A phenylalanine on a helical face of the target, a PhoU domain-containing protein from Petrotogaceae, lay cradled by nonpolar side chains of a 66-residue, three-helix minibinder. The rest of the site mixed hydrophobic patches with arginines and other polar groups. All structures and outcomes here were computed predictions of the interface, and none was measured in a laboratory.

Target sequence: MFKKENVSQINSISLNRLTRYLNNVLRMGRIVQEMYYKFEDAYIERNDKLSKEIINQDDRLDFIEASLNYESVILLSSGNYTGIYLKACFMSSKLVQIFENMGDICEKNAKLIIEILKTPSAVNATNFEDSLELTKENLSNVLSLLSDLINIKATKLMTDQVKESFFEKAKKSCILNEEVKGLIDAYKSYLYKAKESIKSASLHIEVLNNLTDFSDFITNISENIIWALTGEFYKCRNNGLELFYFLGEENQ

Starting binder: MEQLIEIFKELEKLLSLEAVGEIITNAIFSVMENEKIKDIDDFFRKVRRKIREMLLKYFPEFYDKQ

Computed backbone of the complex, before any changes:
Amino acid sequence: MFKKENVSQINSISLNRLTRYLNNVLRMGRIVQEMYYKFEDAYIERNDKLSKEIINQDDRLDFIEASLNYESVILLSSGNYTGIYLKACFMSSKLVQIFENMGDICEKNAKLIIEILKTPSAVNATNFEDSLELTKENLSNVLSLLSDLINIKATKLMTDQVKESFFEKAKKSCILNEEVKGLIDAYKSYLYKAKESIKSASLHIEVLNNLTDFSDFITNISENIIWALTGEFYKCRNNGLELFYFLGEENQ
Amino acid sequence: MEQLIEIFKELEKLLSLEAVGEIITNAIFSVMENEKIKDIDDFFRKVRRKIREMLLKYFPEFYDKQ
Repeated sequence: MFKKENVSQINSISLNRLTRYLNNVLRMGRIVQEMYYKFEDAYIERNDKLSKEIINQDDRLDFIEASLNYESVILLSSGNYTGIYLKACFMSSKLVQIFENMGDICEKNAKLIIEILKTPSAVNATNFEDSLELTKENLSNVLSLLSDLINIKATKLMTDQVKESFFEKAKKSCILNEEVKGLIDAYKSYLYKAKESIKSASLHIEVLNNLTDFSDFITNISENIIWALTGEFYKCRNNGLELFYFLGEENQ
Repeated sequence: MEQLIEIFKELEKLLSLEAVGEIITNAIFSVMENEKIKDIDDFFRKVRRKIREMLLKYFPEFYDKQ
């Protein structure tokens, strides 16, 4: 006998609290997005004022994280969330940690840019612009995916077309990440050959390695959103999204 | 972080835990989104000011006995 829960029955107070919390998680993501824009501009335009602004914002991101973690404990302890709403609560607390880590990367790169600007260099950051733009596109893509998830909960409607849209955006995130990593590998090879000073080359390589980590975090966001939506663990692999394992399912 | 903990402790004396979290989170976002911030002390001065504004707006009964 297959049991239909109406599943996801939730009173309006608990739904409003969850929706408000999820929107605040998205607001944190948008702050990280603004930090990324400043990092890109600081690097390309050689502007250490923007680097100093990023460093200031990162300190405050820790306070947002602390406040959202406080709220998540209260949601989980008092909301009686089940099903997709419970998964969304758990997913969102993981996203808060991921966004904080991404903010830390923007801070690390802002500090590296300040050092790059003090160091004589023949290398221009415009050589790396394609990886920066693809990462920017991927961040916008994943924040759009999070926004879409929030809107589904508000309407309580999910169709196969909606699910398919989520998977397309998550797969796009995987593809963009692989393109960024391929470009960064090529850039590092170029830097080894460019007859740049060891100090200058290693500063740029460090920025690029941090950009790889940032891009990987973007795919982790998309994977967590798909998990919250489906209950199934998917991973970015082979320029696609592959199901790895889910509870109790064996085959066919 | 010490200043944030003090703000939580102060509000927990006045409000439910749900209200504390909501007020502090909204105040932090409001200051970060809408204000220019000089340093960490300036940030928390502006956060505390925003919290007072929200308390006056949403919990005016705290001030009606004046």

That phenylalanine was target Phe63. The binder's second helix supplied much of the interface, running from target Arg17 and Ile74 past Ser67 to Ile31 and Arg60. Each candidate was built from and compared with the template, the highest-ranked design up to that point.

## Candidate 1: position 29

Swapping phenylalanine 29 to leucine, in the binder's second helix, greatly increased predicted affinity. Leucine kept the contacts with target Asn24, Arg27 and Ile64 but gave up Met28 and Ile31. Binder Thr25 now reached target Leu68, and binder Asn26 gained a hydrogen bond to target Arg27, suggesting that the smaller side chain let the helix settle more snugly. This candidate became the template.

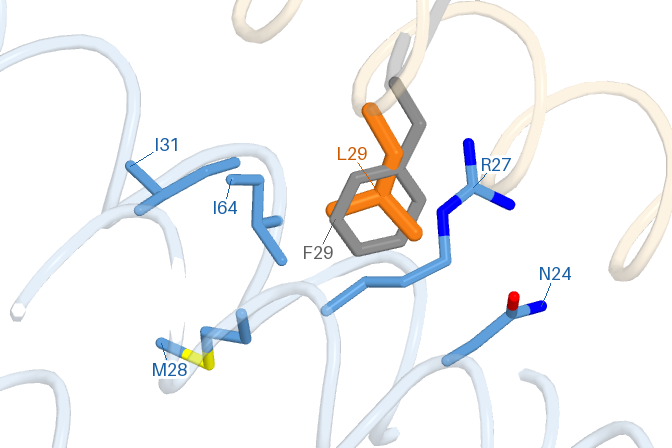
Binder phenylalanine 29 (gray) to leucine (orange), with target Asn24, Arg27, Met28, Ile31 and Ile64 in blue. Only one of the repeated predictions is pictured each time, with dashes for its possible hydrogen bonds; the text counts only contacts that most of the models share.

## Candidate 2: position 1

Changing methionine 1 to arginine, at the binder's N-terminus, was predicted to weaken binding. Methionine had rested against target Phe63 and Ala66, whereas arginine met only Phe63. Binder Phe8 also lost contact with target Ser67, and binder Glu12 lost its hydrogen bond to target Tyr70. A charge at this nonpolar patch may have shifted the first helix.

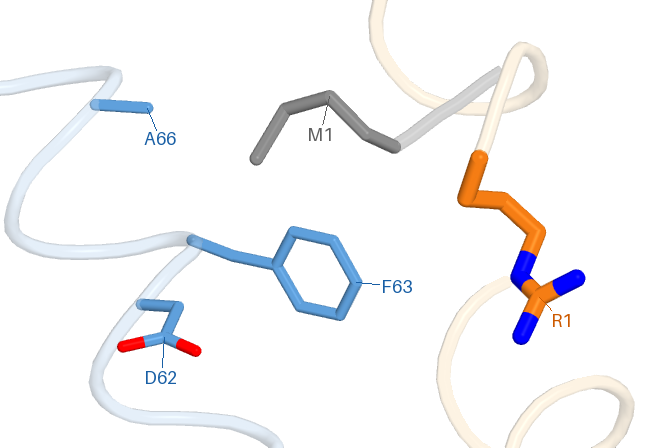
Binder methionine 1 to arginine, beside target Asp62, Phe63 and Ala66.

## Candidate 3: position 22

With glutamate 22 changed to glutamine in the second helix, the binder ranked far lower. Glutamate had formed a salt bridge with target Arg20 and a backbone hydrogen bond with target Glu71, and the variant could not be placed reliably on the target. Because glutamine is similar in size but neutral, the missing charge was the likely cause.

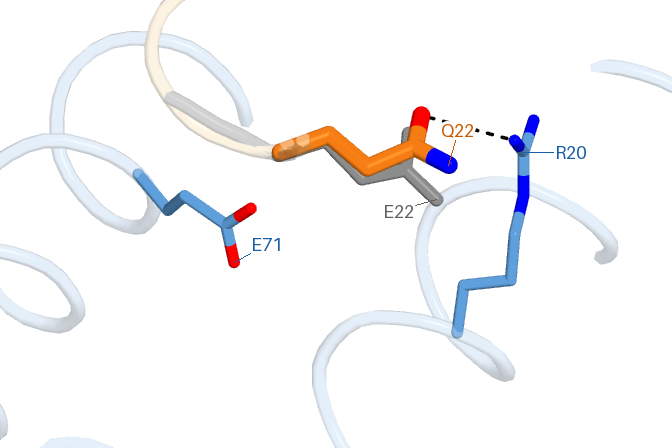
Binder glutamate 22 to glutamine, with target Arg20 and Glu71.

## Candidate 4: position 29

The swap of binder leucine 29 to glutamate was predicted to be severely damaging. Leucine had sat against target Asn24, Arg27 and Ile64, and no dependable arrangement of the complex emerged with glutamate. Despite the nearby arginine, burying a carboxylate beside Ile64 was probably too costly.

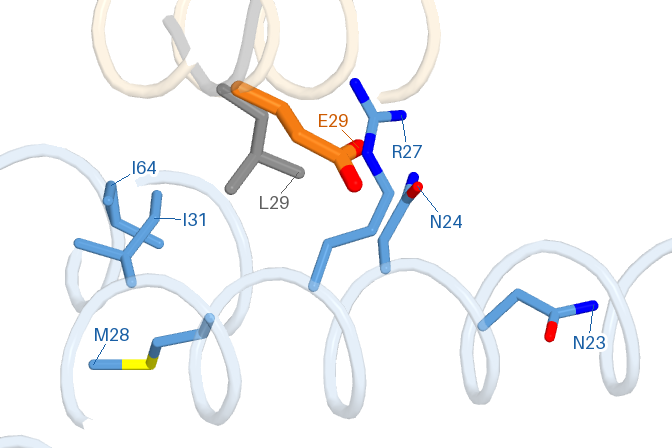
Binder leucine 29 to glutamate, overlaid on the template's pose, with target residues including Asn24, Arg27 and Ile64.

## Candidate 5: position 26

Predicted affinity decreased on changing asparagine 26 to glycine in the binder's second helix. The hydrogen bond to target Arg27 gave way to a glancing contact, and binder Glu22 no longer nestled against target Arg20. Besides removing the amide, glycine may have made the helix less stable.

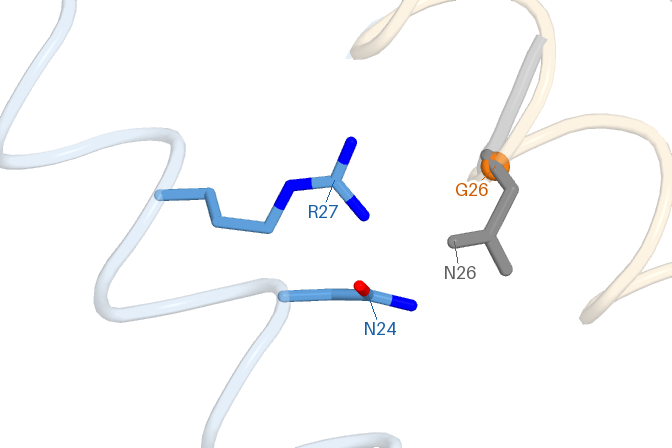
Binder asparagine 26 to glycine, near target Asn24 and Arg27.

## Candidate 6: position 25

Changing threonine 25 to asparagine, midway along the second helix, was expected to give a much weaker binder. Threonine had fitted against target Asn24 and Leu68, with side-chain and backbone hydrogen bonds to target Ser67. The variant's position on the target was uncertain. Asparagine can also form hydrogen bonds, but its longer, flat amide presumably had unsuitable geometry.

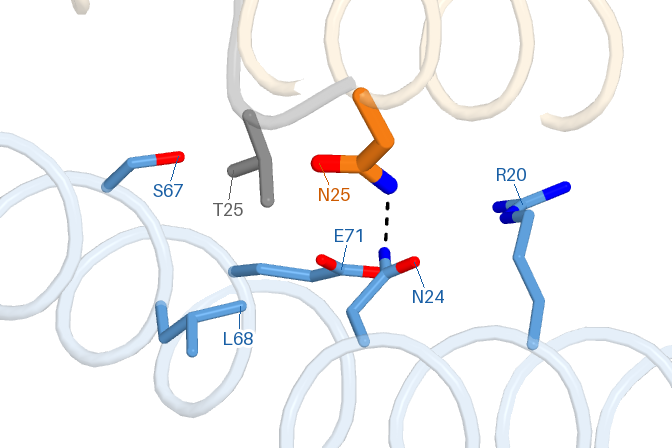
Binder threonine 25 to asparagine, among target Arg20, Asn24, Ser67, Leu68 and Glu71.

## Candidate 7: positions 29 and 44

A binder combining leucine 29 to glutamine with phenylalanine 44 to valine ranked far below the template. Leu29 had covered target Ile64 and its neighbors, and Phe44, in the third helix, had touched target Phe63. No convincing complex was predicted. Both swaps reduced nonpolar surface, so either could have been responsible.

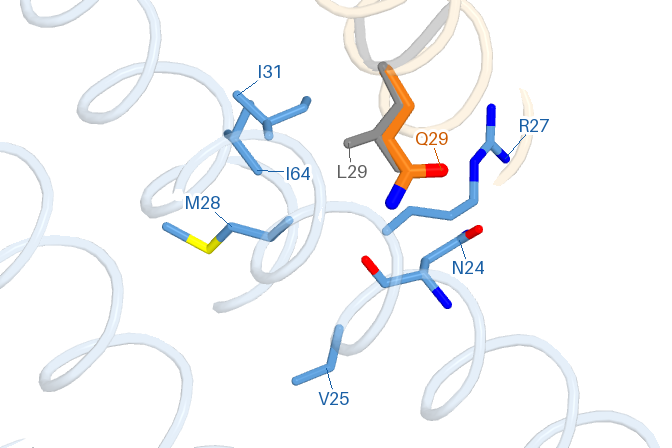
Binder leucine 29 to glutamine, superimposed on the template's pose, with target residues including Asn24, Arg27 and Ile64.

## Candidate 8: positions 25 and 39

Together, threonine 25 to serine and aspartate 39 to lysine were predicted to weaken binding sharply. Binder Thr25 had bonded to target Ser67, while Asp39, in a binder loop, had only grazed target Arg60. The variant had no well-defined placement. Serine kept a hydroxyl but lacked threonine's methyl group, and lysine may have been repelled by Arg60, but the two effects could not be separated.

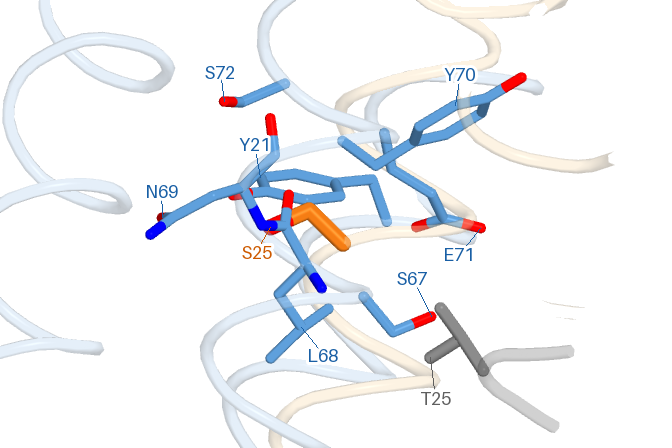
Binder threonine 25 to serine, laid over the template's pose, with target residues including Ser67, Leu68 and Glu71.

## Candidate 9: position 12

Swapping glutamate 12 to tyrosine, in the binder's first helix, greatly decreased predicted affinity. The hydrogen bond to target Tyr70 disappeared, and the new ring found no consistent partner. Packing was also lost between binder Phe8 and target Ser67, and between binder Glu22 and target Arg20. The glutamate may therefore have helped align the wider interface.

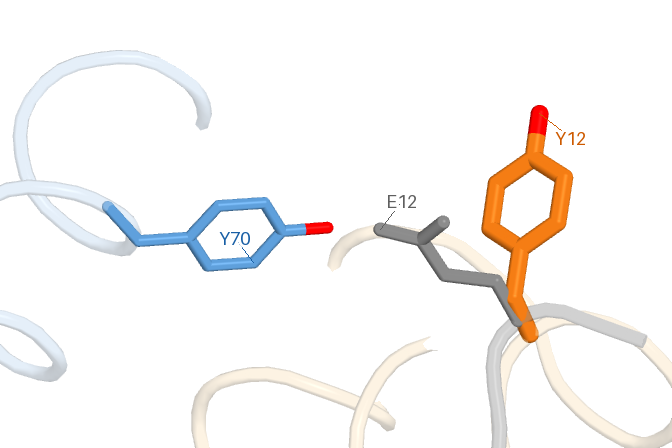
Binder glutamate 12 to tyrosine, with target Tyr70.

## Candidate 10: positions 24 and 28

The paired swaps of isoleucine 24 to valine and isoleucine 28 to leucine, both in the binder's second helix, were predicted to be advantageous. Position 24 still only brushed target Ser67, and position 28 still lay against target Phe63 and Ile64. The contacts thus did not explain the gain, and neither swap could be credited alone. Both entered the template.

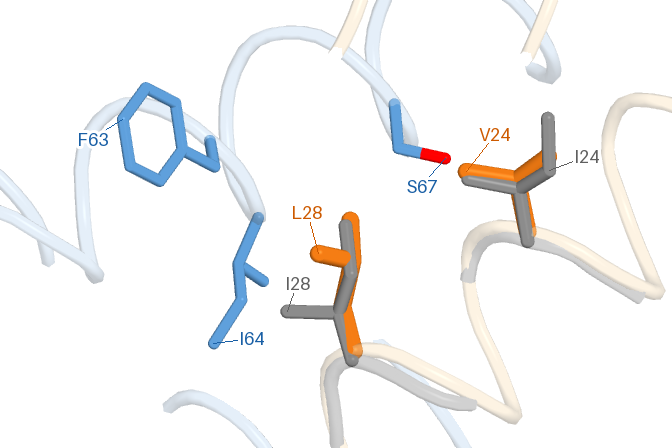
Binder isoleucine 28 to leucine and isoleucine 24 to valine, with target Phe63, Ile64 and Ser67.

## Candidate 11: position 29

Changing binder leucine 29 to arginine sent the design far down the ranking. Where leucine had met target Asn24, Arg27 and Ile64, arginine yielded no trustworthy model of the complex. Its long, positive side chain probably suited neither the hydrophobic Ile64 nor the like-charged Arg27.

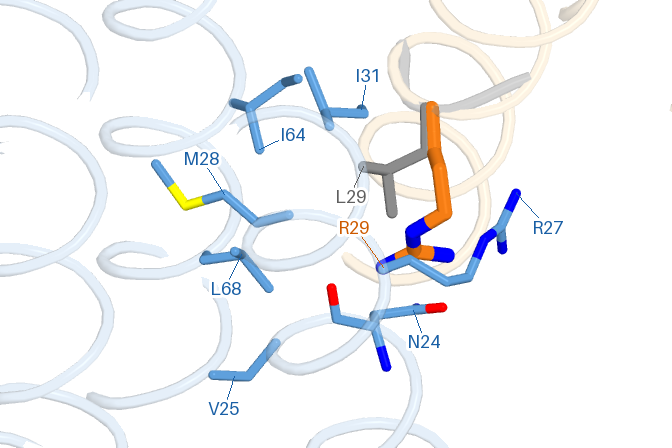
Binder leucine 29 to arginine, overlaid on the template's pose, with target residues including Arg27, Ile31 and Ile64.

## Candidate 12: positions 18 and 40

A much weaker binder was expected when glutamate 18 to leucine accompanied isoleucine 40 to tryptophan. Binder Glu18 had contacted target Arg17 and Ile74, and binder Ile40 had contacted target Phe63. How the variant would dock remained unclear. Losing an acid beside Arg17 or crowding Phe63 with a bulky ring could each have contributed.

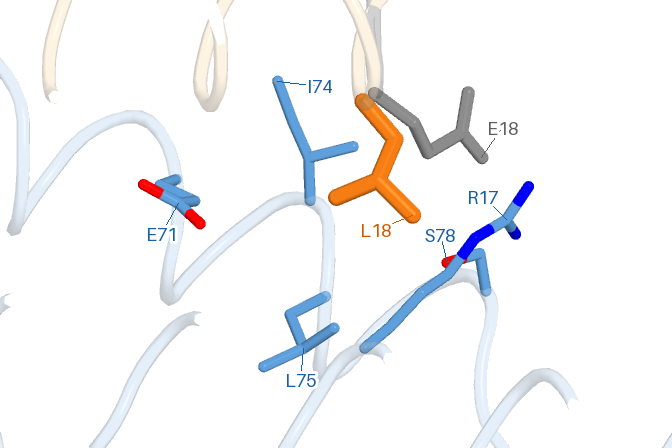
Binder glutamate 18 to leucine, with target residues including Arg17, Glu71 and Ile74.

## Candidate 13: position 25

The swap of binder threonine 25 to histidine was predicted to be highly damaging. In this template, threonine hydrogen-bonded to target Ser67 and Glu71 while touching Asn24 and Leu68. With histidine, the binder could not be positioned with confidence. As with asparagine, a larger side chain seemed ill suited to this space.

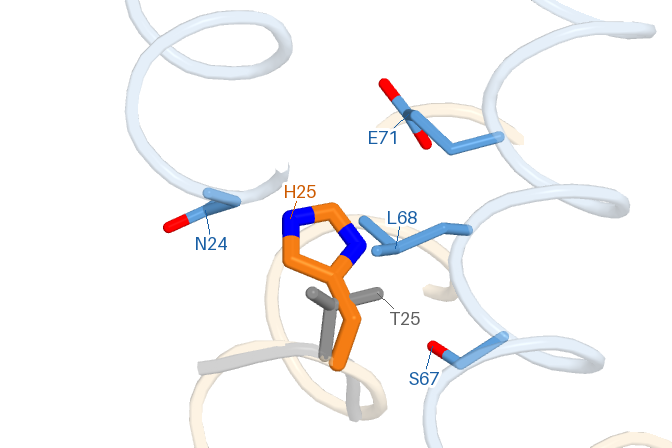
Binder threonine 25 to histidine, among target Asn24, Ser67, Leu68 and Glu71.

## Candidate 14: positions 20 and 37

Predicted affinity increased with valine 20 to threonine, in the binder's second helix, and isoleucine 37 to proline, in the following loop. Position 37 stayed against target Arg60, and its backbone hydrogen bond moved from target Asn56 to Arg60. Position 20 kept only slight contact with target Tyr70, and binder Glu22 lost its backbone bond with target Glu71. Proline may have stiffened the loop in a useful shape, although neither swap was tested alone. Both were carried forward.

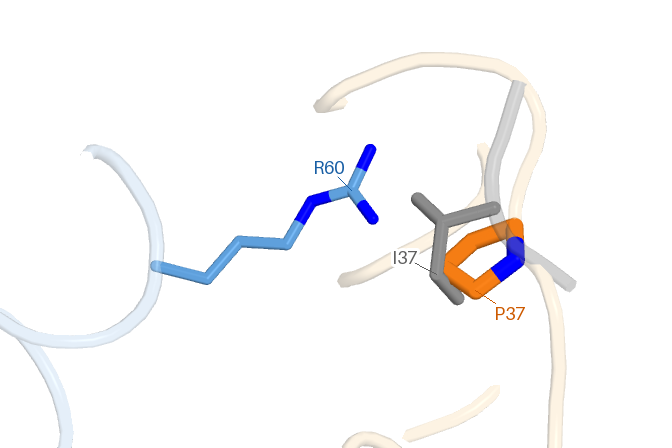
Binder isoleucine 37 to proline, beside target Arg60.

## Candidate 15: positions 18 and 22

Combining glutamate 18 to lysine with glutamate 22 to tyrosine was predicted to weaken binding greatly. In the template, these binder glutamates formed salt bridges with target Arg17 and Arg20, respectively. Lysine touched target Arg17 and Ile74 but brought like charges together, and tyrosine lay against Arg20 without pairing with its charge. Contact alone apparently could not replace the salt bridges.

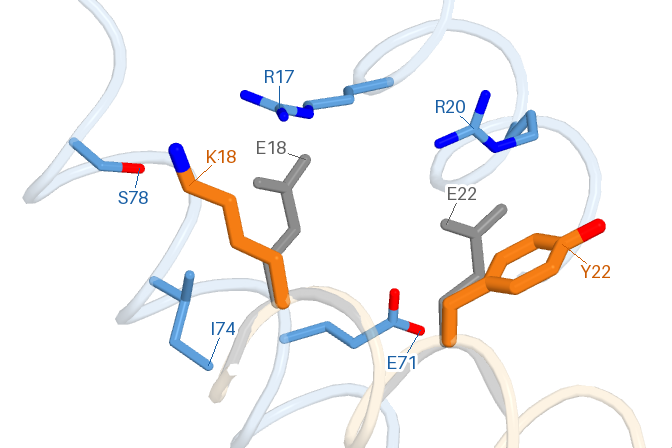
Binder glutamate 18 to lysine and glutamate 22 to tyrosine, with target residues including Arg17, Arg20 and Ile74.

## Candidate 16: position 43

The binder ranked far lower after changing phenylalanine 43 to glutamine in its third helix. Both side chains contacted target Arg60 and Phe63, so no lost partner accounted for the drop. The aromatic ring plausibly covered them better than a polar amide, or helped support the binder's own fold.

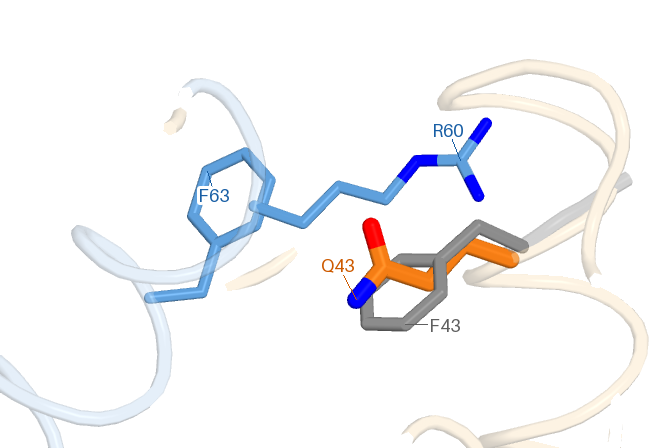
Binder phenylalanine 43 to glutamine, with target Arg60 and Phe63.

## Candidate 17: position 40

Swapping isoleucine 40 to glutamate, also in the binder's third helix, was predicted to be tolerated, with essentially no change in rank. Isoleucine had rested on target Phe63, whereas glutamate hardly reached it, suggesting that this contact mattered little. The template kept isoleucine.

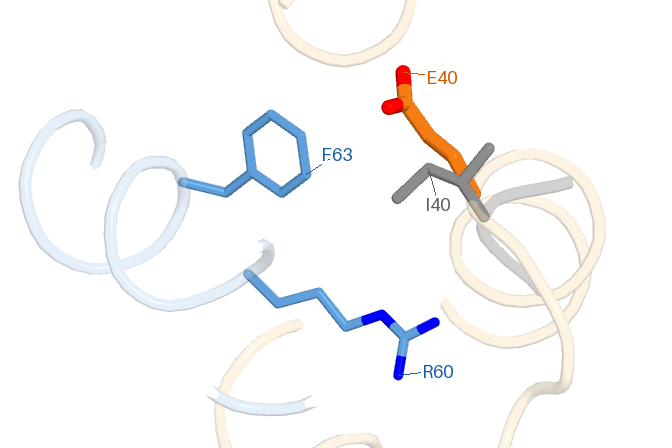
Binder isoleucine 40 to glutamate, near target Arg60 and Phe63.

## What the predictions favored

Candidate 14 was the best design overall and ranked far above the starting binder, from which it differed by Thr20, Val24, Leu28, Leu29 and Pro37. Its interface was predicted with confidence.

Final binder: MEQLIEIFKELEKLLSLEATGEIVTNALLSVMENEKPKDIDDFFRKVRRKIREMLLKYFPEFYDKQ

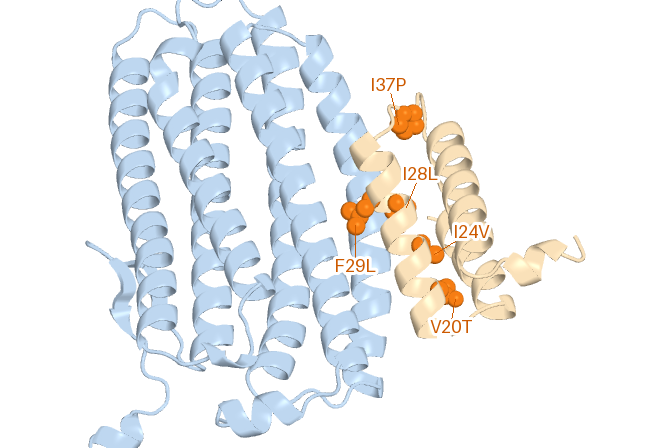
The final complex, with the target in pale blue, the binder in pale orange and side chains that differ from the start as orange spheres.

At the center of the interface, the predictions favored a compact threonine at binder position 25, bonded to target Ser67 and Glu71, and a medium-sized aliphatic leucine at 29, against target Ile64. Around target Phe63, they favored an aromatic residue at binder position 43 and methionine over arginine at 1. Binder Leu4, Leu28 and Phe44 also lined that patch, though their individual contributions were not isolated, while position 40 accepted glutamate.

The target's polar groups were best met by complementary binder side chains: an acid at 22 for Arg20, probably another at 18 for Arg17, asparagine at 26 for Arg27 and glutamate at 12 for Tyr70. Binder Val24 with Leu28, and Thr20 with Pro37, were favored as pairs. The binder features the predictions disfavored were charge or a bulky ring at 29, larger polar residues at 25, glycine at 26, tyrosine at 12, a polar amide at 43, and loss of negative charge opposite target Arg17 and Arg20.